Mutating a nanobody against an antitoxin domain

The surface this nanobody covers is made of two helical stretches and the loop that follows the second. It offers a histidine, a leucine and a glutamine on one helix, aspartates and a threonine on the other, and a largely nonpolar run of methionine, proline and valine in the loop. It belongs to the target, an antitoxin Xre/MbcA/ParS-like toxin-binding domain-containing protein.

Target sequence: MRQAVRSSKASDSLRNVSEELRGLDRVRDAAVQRAFSVLEEQHAAIAHLVIQSIGDRQRAARWMCMHQRAFGGRSAYDLLAEGDVDTVCDRLTANMPVPTIASQRDAAY

Starting nanobody (VHH, 115 residues): QLQLVESGGGLVQAGGSMRLSCAASRNIGGFLTGWHRQAPGKQRELVAKIYESWTKYADSVKGRFTISRDNTKNTVYLQMNSLKVEDTAVYYCAAFNYGGGAYYWGQGTQVTVSS

The predicted pose of the binder on its target:
Amino acid sequence: MRQAVRSSKASDSLRNVSEELRGLDRVRDAAVQRAFSVLEEQHAAIAHLVIQSIGDRQRAARWMCMHQRAFGGRSAYDLLAEGDVDTVCDRLTANMPVPTIASQRDAAY
Amino acid sequence: QLQLVESGGGLVQAGGSMRLSCAASRNIGGFLTGWHRQAPGKQRELVAKIYESWTKYADSVKGRFTISRDNTKNTVYLQMNSLKVEDTAVYYCAAFNYGGGAYYWGQGTQVTVSS
């Protein structure tokens, strides 16, 4: 009796914990994707830049939500909400280095 | 495999205006493009860059210079107004392709601002 009840109850308990956490992950993932759709509508250039820089839309959407040391522990959305577009886009466009004369010659190849 | 050719430079009086053009040899959609400049004895510095509708300017040129791009002509422009002697430099067009990681520069055009 106790073993059968405990086995069913322990299985339900950990299974319920796992299902609850997965459910929250799914809700968060959906919200992450919806947030990126808002970005695409309101700041299309930024959304395209994140996709290009990060690699694909799904990863770009998650990148926008990550807390980053470069942003003082804030997310890209936190900066945009404060009106700081330039810090986010500077991060994403840092691949445009300032060459020296030697670098200019090398860049031709 | 992208060639960039700057034009429009020359001599201009302080307070004057000048427009630089950068003709690309092929479509530059999806590229990060911009202008840098190098004054004698100084390091090359960013002047302005543009990706689609997003633009960024060096503090020293904000309000005076405007970067724009016409993708149908594969051309990047720099409109320079209220020019100062300190704007004297060789101006370089640059383009970066995220897809290939390739970075391209033009040969530069001289801008000389006389007082």

Residues are numbered sequentially along each chain, not by an antibody scheme. All structures, and every gain or loss in binding, are computed predictions that no measurement has checked. Each trial mutates the parent sequence, meaning the best design so far.

1. L32V with T55E is predicted to bind worse than the starting design, which remains the parent sequence. Binder Leu32, in CDR1, rests against target Thr93 and Met96, while binder Thr55 only grazes target Asp86. The variant cannot be placed reliably on the target, so its contacts are unknown. Valine may be too short to fill leucine's space, or the new glutamate may repel Asp86.

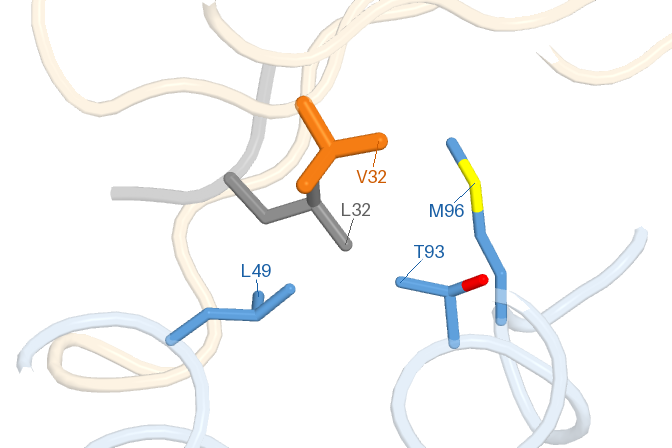
L32V is shown near target Leu49, Thr93 and Met96, with the old side chain gray, the new one orange and target residues blue. Here and below, any dashes link polar atoms that lie close in one sampled model; the text follows the consensus of the predictions, so the two can differ.

2. S53W with Y98E is expected to hurt and is dropped. Binder Ser53 has little contact with target Ala45, but Tyr98 in CDR3 lies against target Leu49, Gln52 and Ser53 and hydrogen-bonds to the backbone of Leu92. No dependable model of the new complex emerges. Glutamate probably substitutes poorly for that ring, though the bulky tryptophan could also contribute.

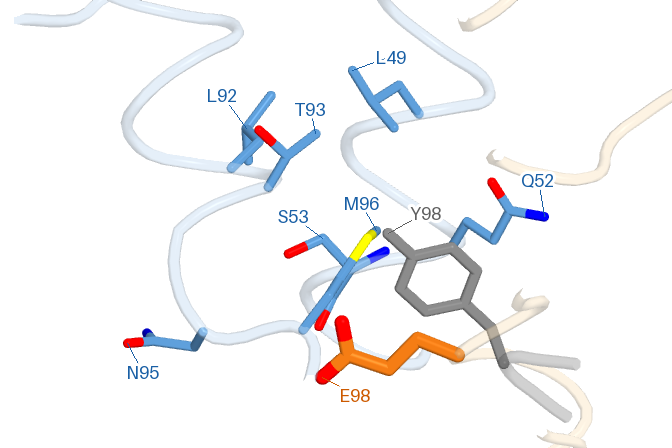
Y98E is shown with target residues including Leu49, Gln52, Ser53 and Leu92.

3. Y98R with Y103R is predicted to bind far worse, so the parent sequence stands. Besides Tyr98, the binder loses Tyr103, which covers target Met96 and Pro97 and hydrogen-bonds to the Pro97 backbone. The variant's placement is uncertain, but flexible, charged side chains plausibly fit badly where both rings meet uncharged surface.

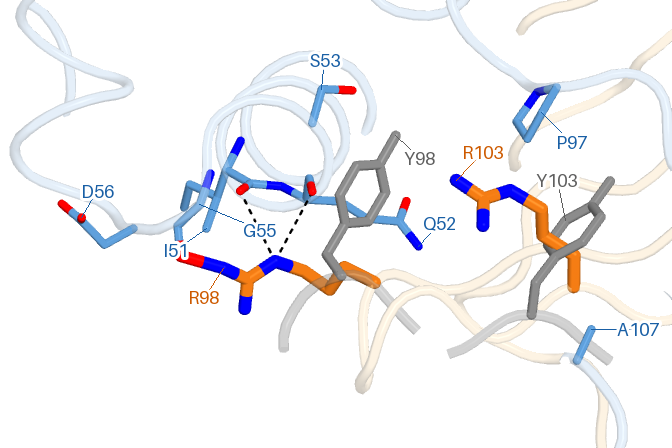
Y98R and Y103R appear with target residues including Gln52, Ser53, Asp56 and Pro97.

4. G30D with K56R is predicted to be helpful, and both mutations enter the parent sequence. Binder Lys56, in CDR2, forms a salt bridge with target Asp90. Arginine, with its broader charged group, bridges to Asp86 as well. In CDR1, Gly30 has no stable contact and Asp30 only brushes target Gln52. The arginine is the likelier source of the gain, although the trial does not separate the two.

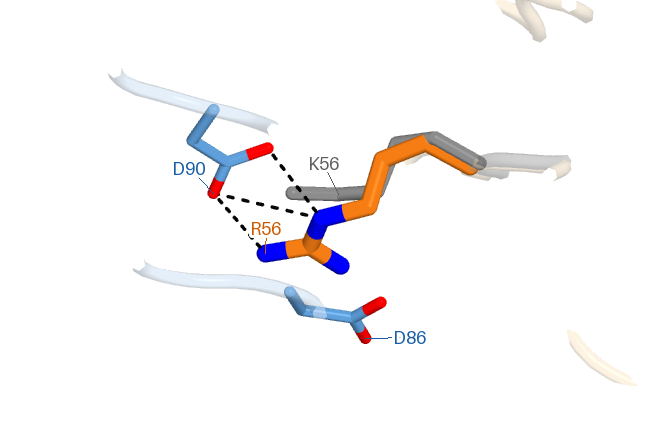
K56R is shown beside target Asp86 and Asp90.

5. F96Y with Y98F is predicted to be harmless but no better, and is not kept. Binder residue 96 shifts from target Asn95 to Met96. Phe98 still meets target Leu49, Gln52 and Ser53, but loses Asn95 and the hydrogen bond to Leu92. Elsewhere, binder Trp54 gains contact with target Leu49, binder Arg44 leaves target Pro99 and Gln104, and binder Lys49 stops packing against target Thr93. The ring at 98 may matter more than its hydroxyl, unless gains and losses are cancelling.

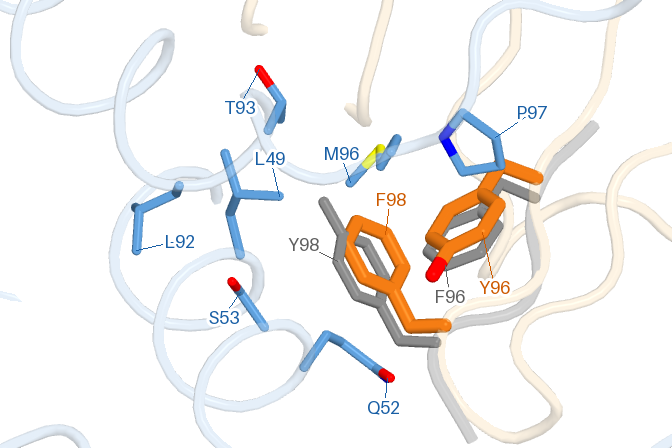
Y98F and F96Y appear with target residues including Leu49, Gln52, Leu92 and Met96.

6. A94G with A95L is expected to hurt, and the parent sequence is unchanged. Both positions, at the base of CDR3, only skim target Met96 before and after. Binder Arg44 loses its hydrogen bond to target Gln104, and binder Lys49 its packing against target Thr93. Contacts at the mutated sites do not explain the result, which may reflect altered support for the loop.

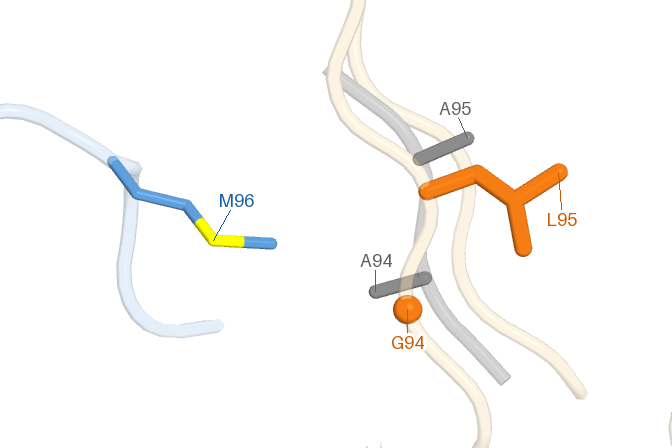
A94G and A95L are shown near target Met96.

7. W54Y with Y103D is predicted to be very harmful and is discarded. Binder Trp54, in CDR2, hydrogen-bonds to target Asp86 and sits against Cys89 and Thr93, while binder Tyr103 lies on target Met96 and Pro97. The new contacts cannot be modelled with confidence. A smaller ring may not span the tryptophan's site, and aspartate may be unwelcome beside the nonpolar loop.

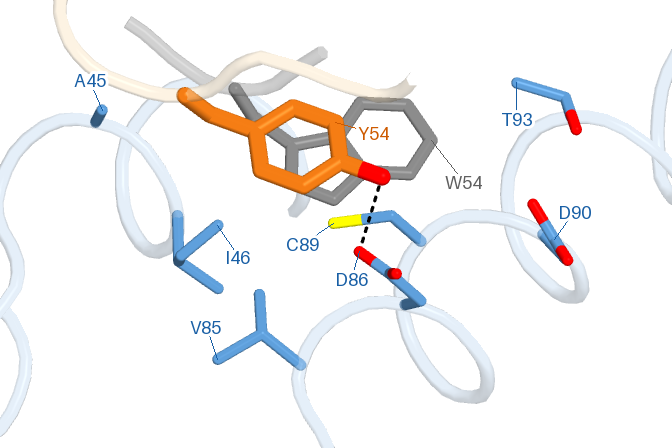
W54Y is shown with target residues including Asp86, Cys89 and Thr93.

8. G34F, W54Y and R56N together are predicted to bind much worse, and none is retained. Binder Gly34 scarcely reaches target Met96, and a phenylalanine there could crowd its neighbours. The other mutations remove the Trp54 indole and the positive charge that pairs with target Asp86 and Asp90. Any of these could matter, and there is no trustworthy bound model to help distinguish them.

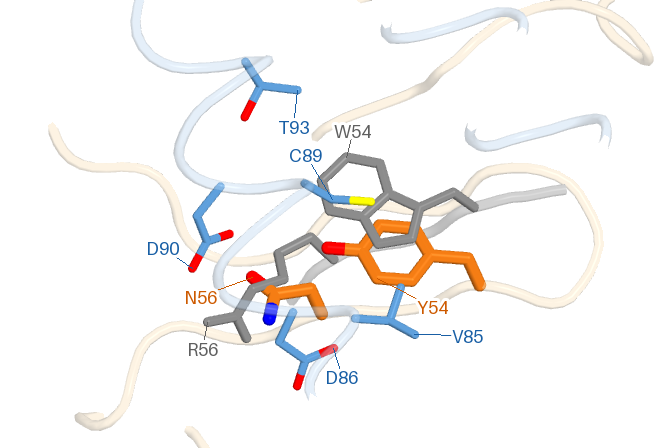
W54Y and R56N appear with target Val85, Asp86, Cys89, Asp90 and Thr93.

9. W54L with R56Y is expected to hurt greatly, leaving the parent sequence as it is. Where this variant sits is unclear. Chemically, a leucine side chain cannot repeat the hydrogen bond from binder Trp54 to target Asp86, and tyrosine cannot replace the salt bridges of Arg56, so the target's acidic patch probably loses its partners.

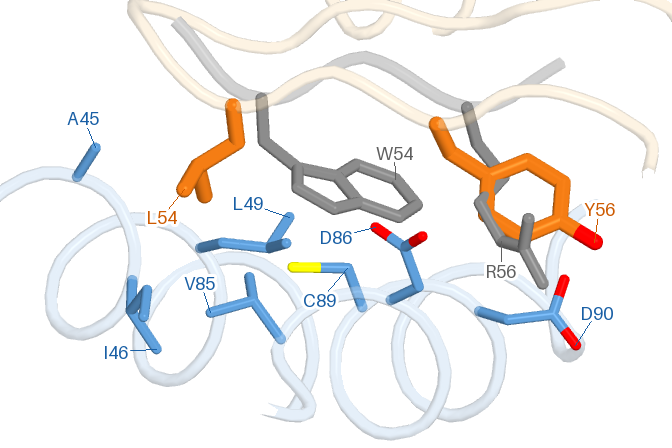
W54L and R56Y are shown with target residues including Asp86, Cys89 and Asp90.

10. T33S, Y51L and F96S are predicted to be strongly harmful as a set and are rejected. Binder Thr33 makes only glancing contact with target Met96, whereas binder Tyr51 presses on target His48 and Leu49, and binder Phe96 on target Asn95. The modelling settles on no clear arrangement, but losing both aromatic faces is a plausible cause.

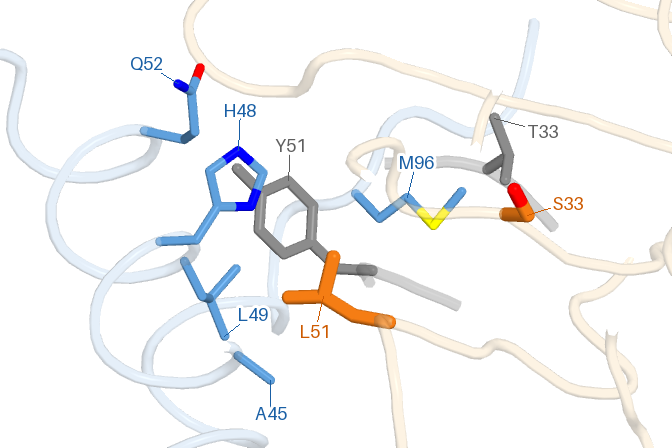
Y51L and T33S appear with target residues including His48, Leu49 and Met96.

11. Y51I with R56K is predicted to bind far worse and is not carried forward. It restores the lysine that reached only target Asp90 in the starting design, and removes the binder's ring from target His48 and Leu49. The resulting interface is unresolved. Together with trial 10, this suggests that branched aliphatic residues suit position 51 poorly, though neither is tested alone.

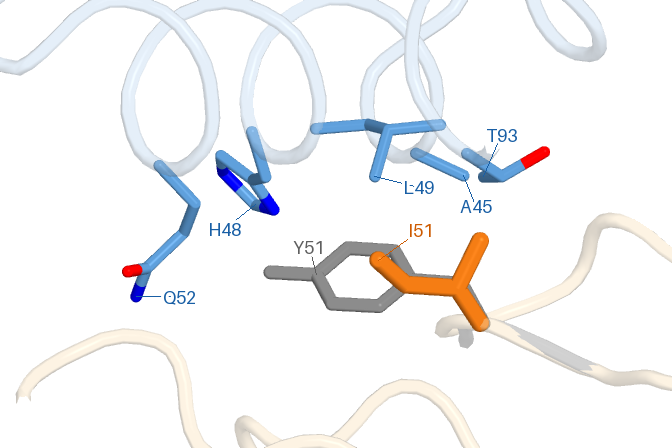
Y51I, overlaid on the earlier design's pose, is shown with target residues including His48, Leu49 and Gln52.

12. Y51F, E52D and N97D are expected to help, and all three join the parent sequence. Binder Phe51 keeps target His48 and Leu49 and adds Gln52. The shorter Asp52 preserves the glutamate's packing against target Ala45 and His48, and its hydrogen bond to His48. Binder residue 97 has no lasting contact in either form. Meanwhile, binder Asp30 now hydrogen-bonds to target His48 and settles against Gln52. The combination seems to allow a closer fit to this helix.

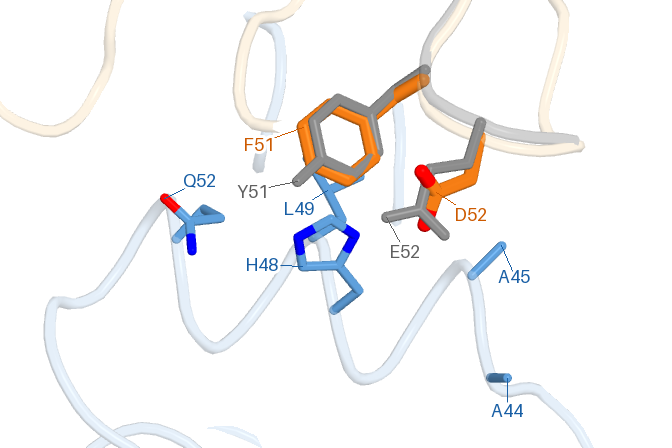
Y51F and E52D are shown with target Ala44, Ala45, His48, Leu49 and Gln52.

13. F51S with D52V is predicted to be very harmful, so the parent sequence stays. The variant has no convincing position on the target. Serine is probably too small to cover target His48, Leu49 and Gln52 as binder Phe51 does, and valine lacks the hydrogen-bonding carboxylate that Asp52 presents near His48.

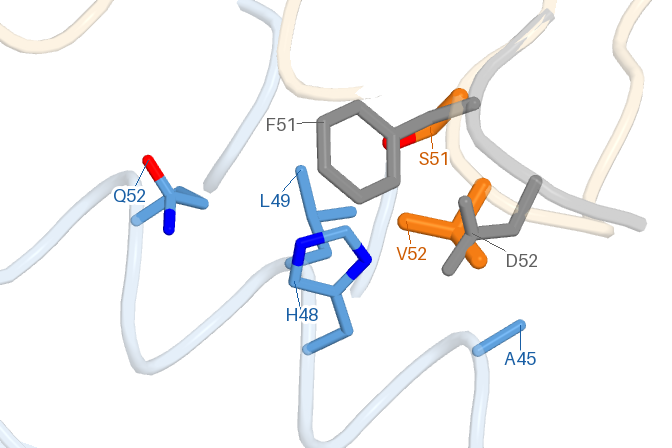
F51S and D52V, placed on the earlier design's pose, appear with target Ala45, His48, Leu49 and Gln52.

14. F96Y with Y103T is predicted to bind better and becomes the parent sequence. Binder Tyr96 rests on target Asn95 just as Phe96 does. Thr103 gives up the tyrosine's packing against target Met96 and Pro97 and its backbone hydrogen bond, keeping only a faint touch on Pro97. These contacts do not explain the gain. They do suggest that Tyr103 is dispensable here, and that trials 3 and 7 suffer from the added charge or the accompanying mutations.

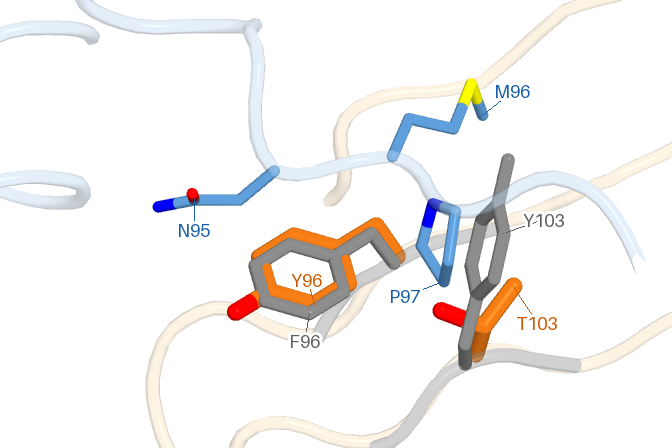
Y103T and F96Y are shown beside target Asn95, Met96 and Pro97.

15. W54Y with A95M is expected to hurt severely and is set aside. Binder Tyr54 meets target Val85 and Cys89, but lacks the tryptophan's hydrogen bond to Asp86 and its contact with Thr93. Binder Asp52 also stops packing against target His48. Binder Met95, like the alanine, hardly touches target Met96. The contacts point to position 54, although trial 6 also enlarges residue 95 and fares poorly.

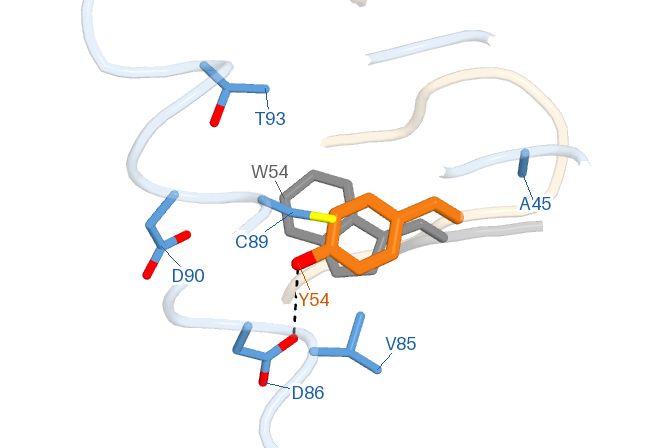
W54Y appears with target residues including Val85, Asp86, Cys89 and Thr93.

16. F51Q with R56Y is predicted to bind much worse and is not adopted. In the parent sequence, binder Phe51 covers target His48, Leu49 and Gln52, while binder Arg56 lies against target Asp86 and forms a salt bridge with Asp90. No reliable structure shows what replaces these contacts, but losing the ring, the charge or both is the likely cost.

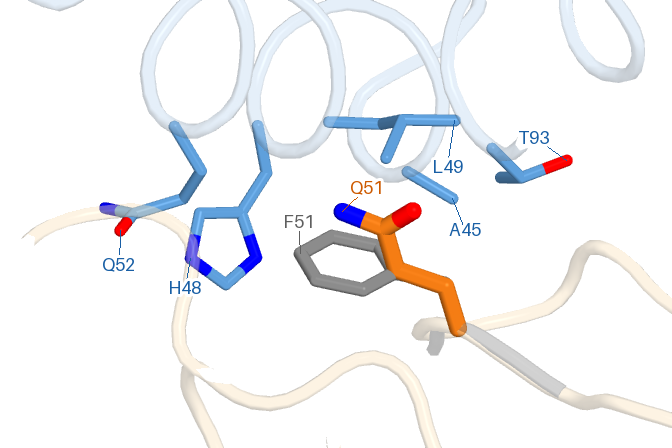
F51Q, superimposed on the earlier design's pose, is shown with target residues including His48, Leu49 and Gln52.

The best design overall comes from trial 14 and carries G30D, Y51F, E52D, K56R, F96Y, N97D and Y103T. It is predicted to bind far better than the starting nanobody, and its interface is modelled with moderate confidence.

Final sequence: QLQLVESGGGLVQAGGSMRLSCAASRNIGDFLTGWHRQAPGKQRELVAKIFDSWTRYADSVKGRFTISRDNTKNTVYLQMNSLKVEDTAVYYCAAYDYGGGATYWGQGTQVTVSS

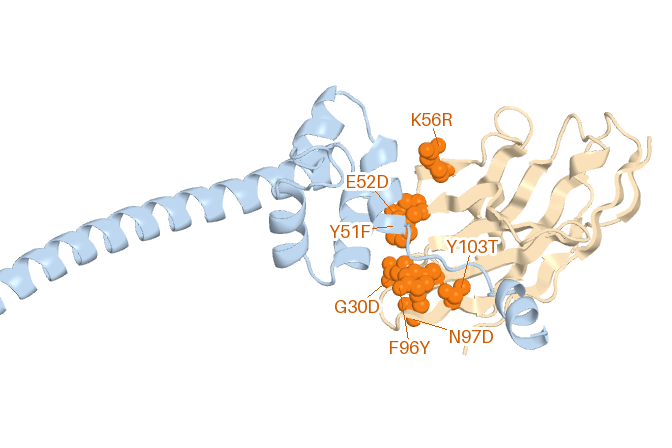
The whole final complex is shown with the target pale blue, the binder pale orange and the side chains that differ from the start as orange spheres.

Against this target, the predictions favor a binder anchored by CDR2. Facing target Asp86, Cys89, Asp90 and Thr93, they favor tryptophan at binder position 54, for its broad ring and hydrogen-bond donor, and arginine at 56 for its charge and reach. Facing target His48, Leu49 and Gln52, they favor an aromatic ring at binder position 51, flanked by short acidic side chains at 30 and 52. In CDR3, the favored designs keep aromatic residues at 96 and 98, while 103 can be as small as threonine. They also retain binder Leu32 against target Thr93 and Met96.

The predictions disfavor replacing Trp54, removing the charge at binder position 56 or the ring at 51, placing charges at 98 or 103, and adding bulk at 34 or 95. Every trial changes several residues at once, so each of these preferences is an inference, best supported where it recurs, at positions 51, 54 and 56.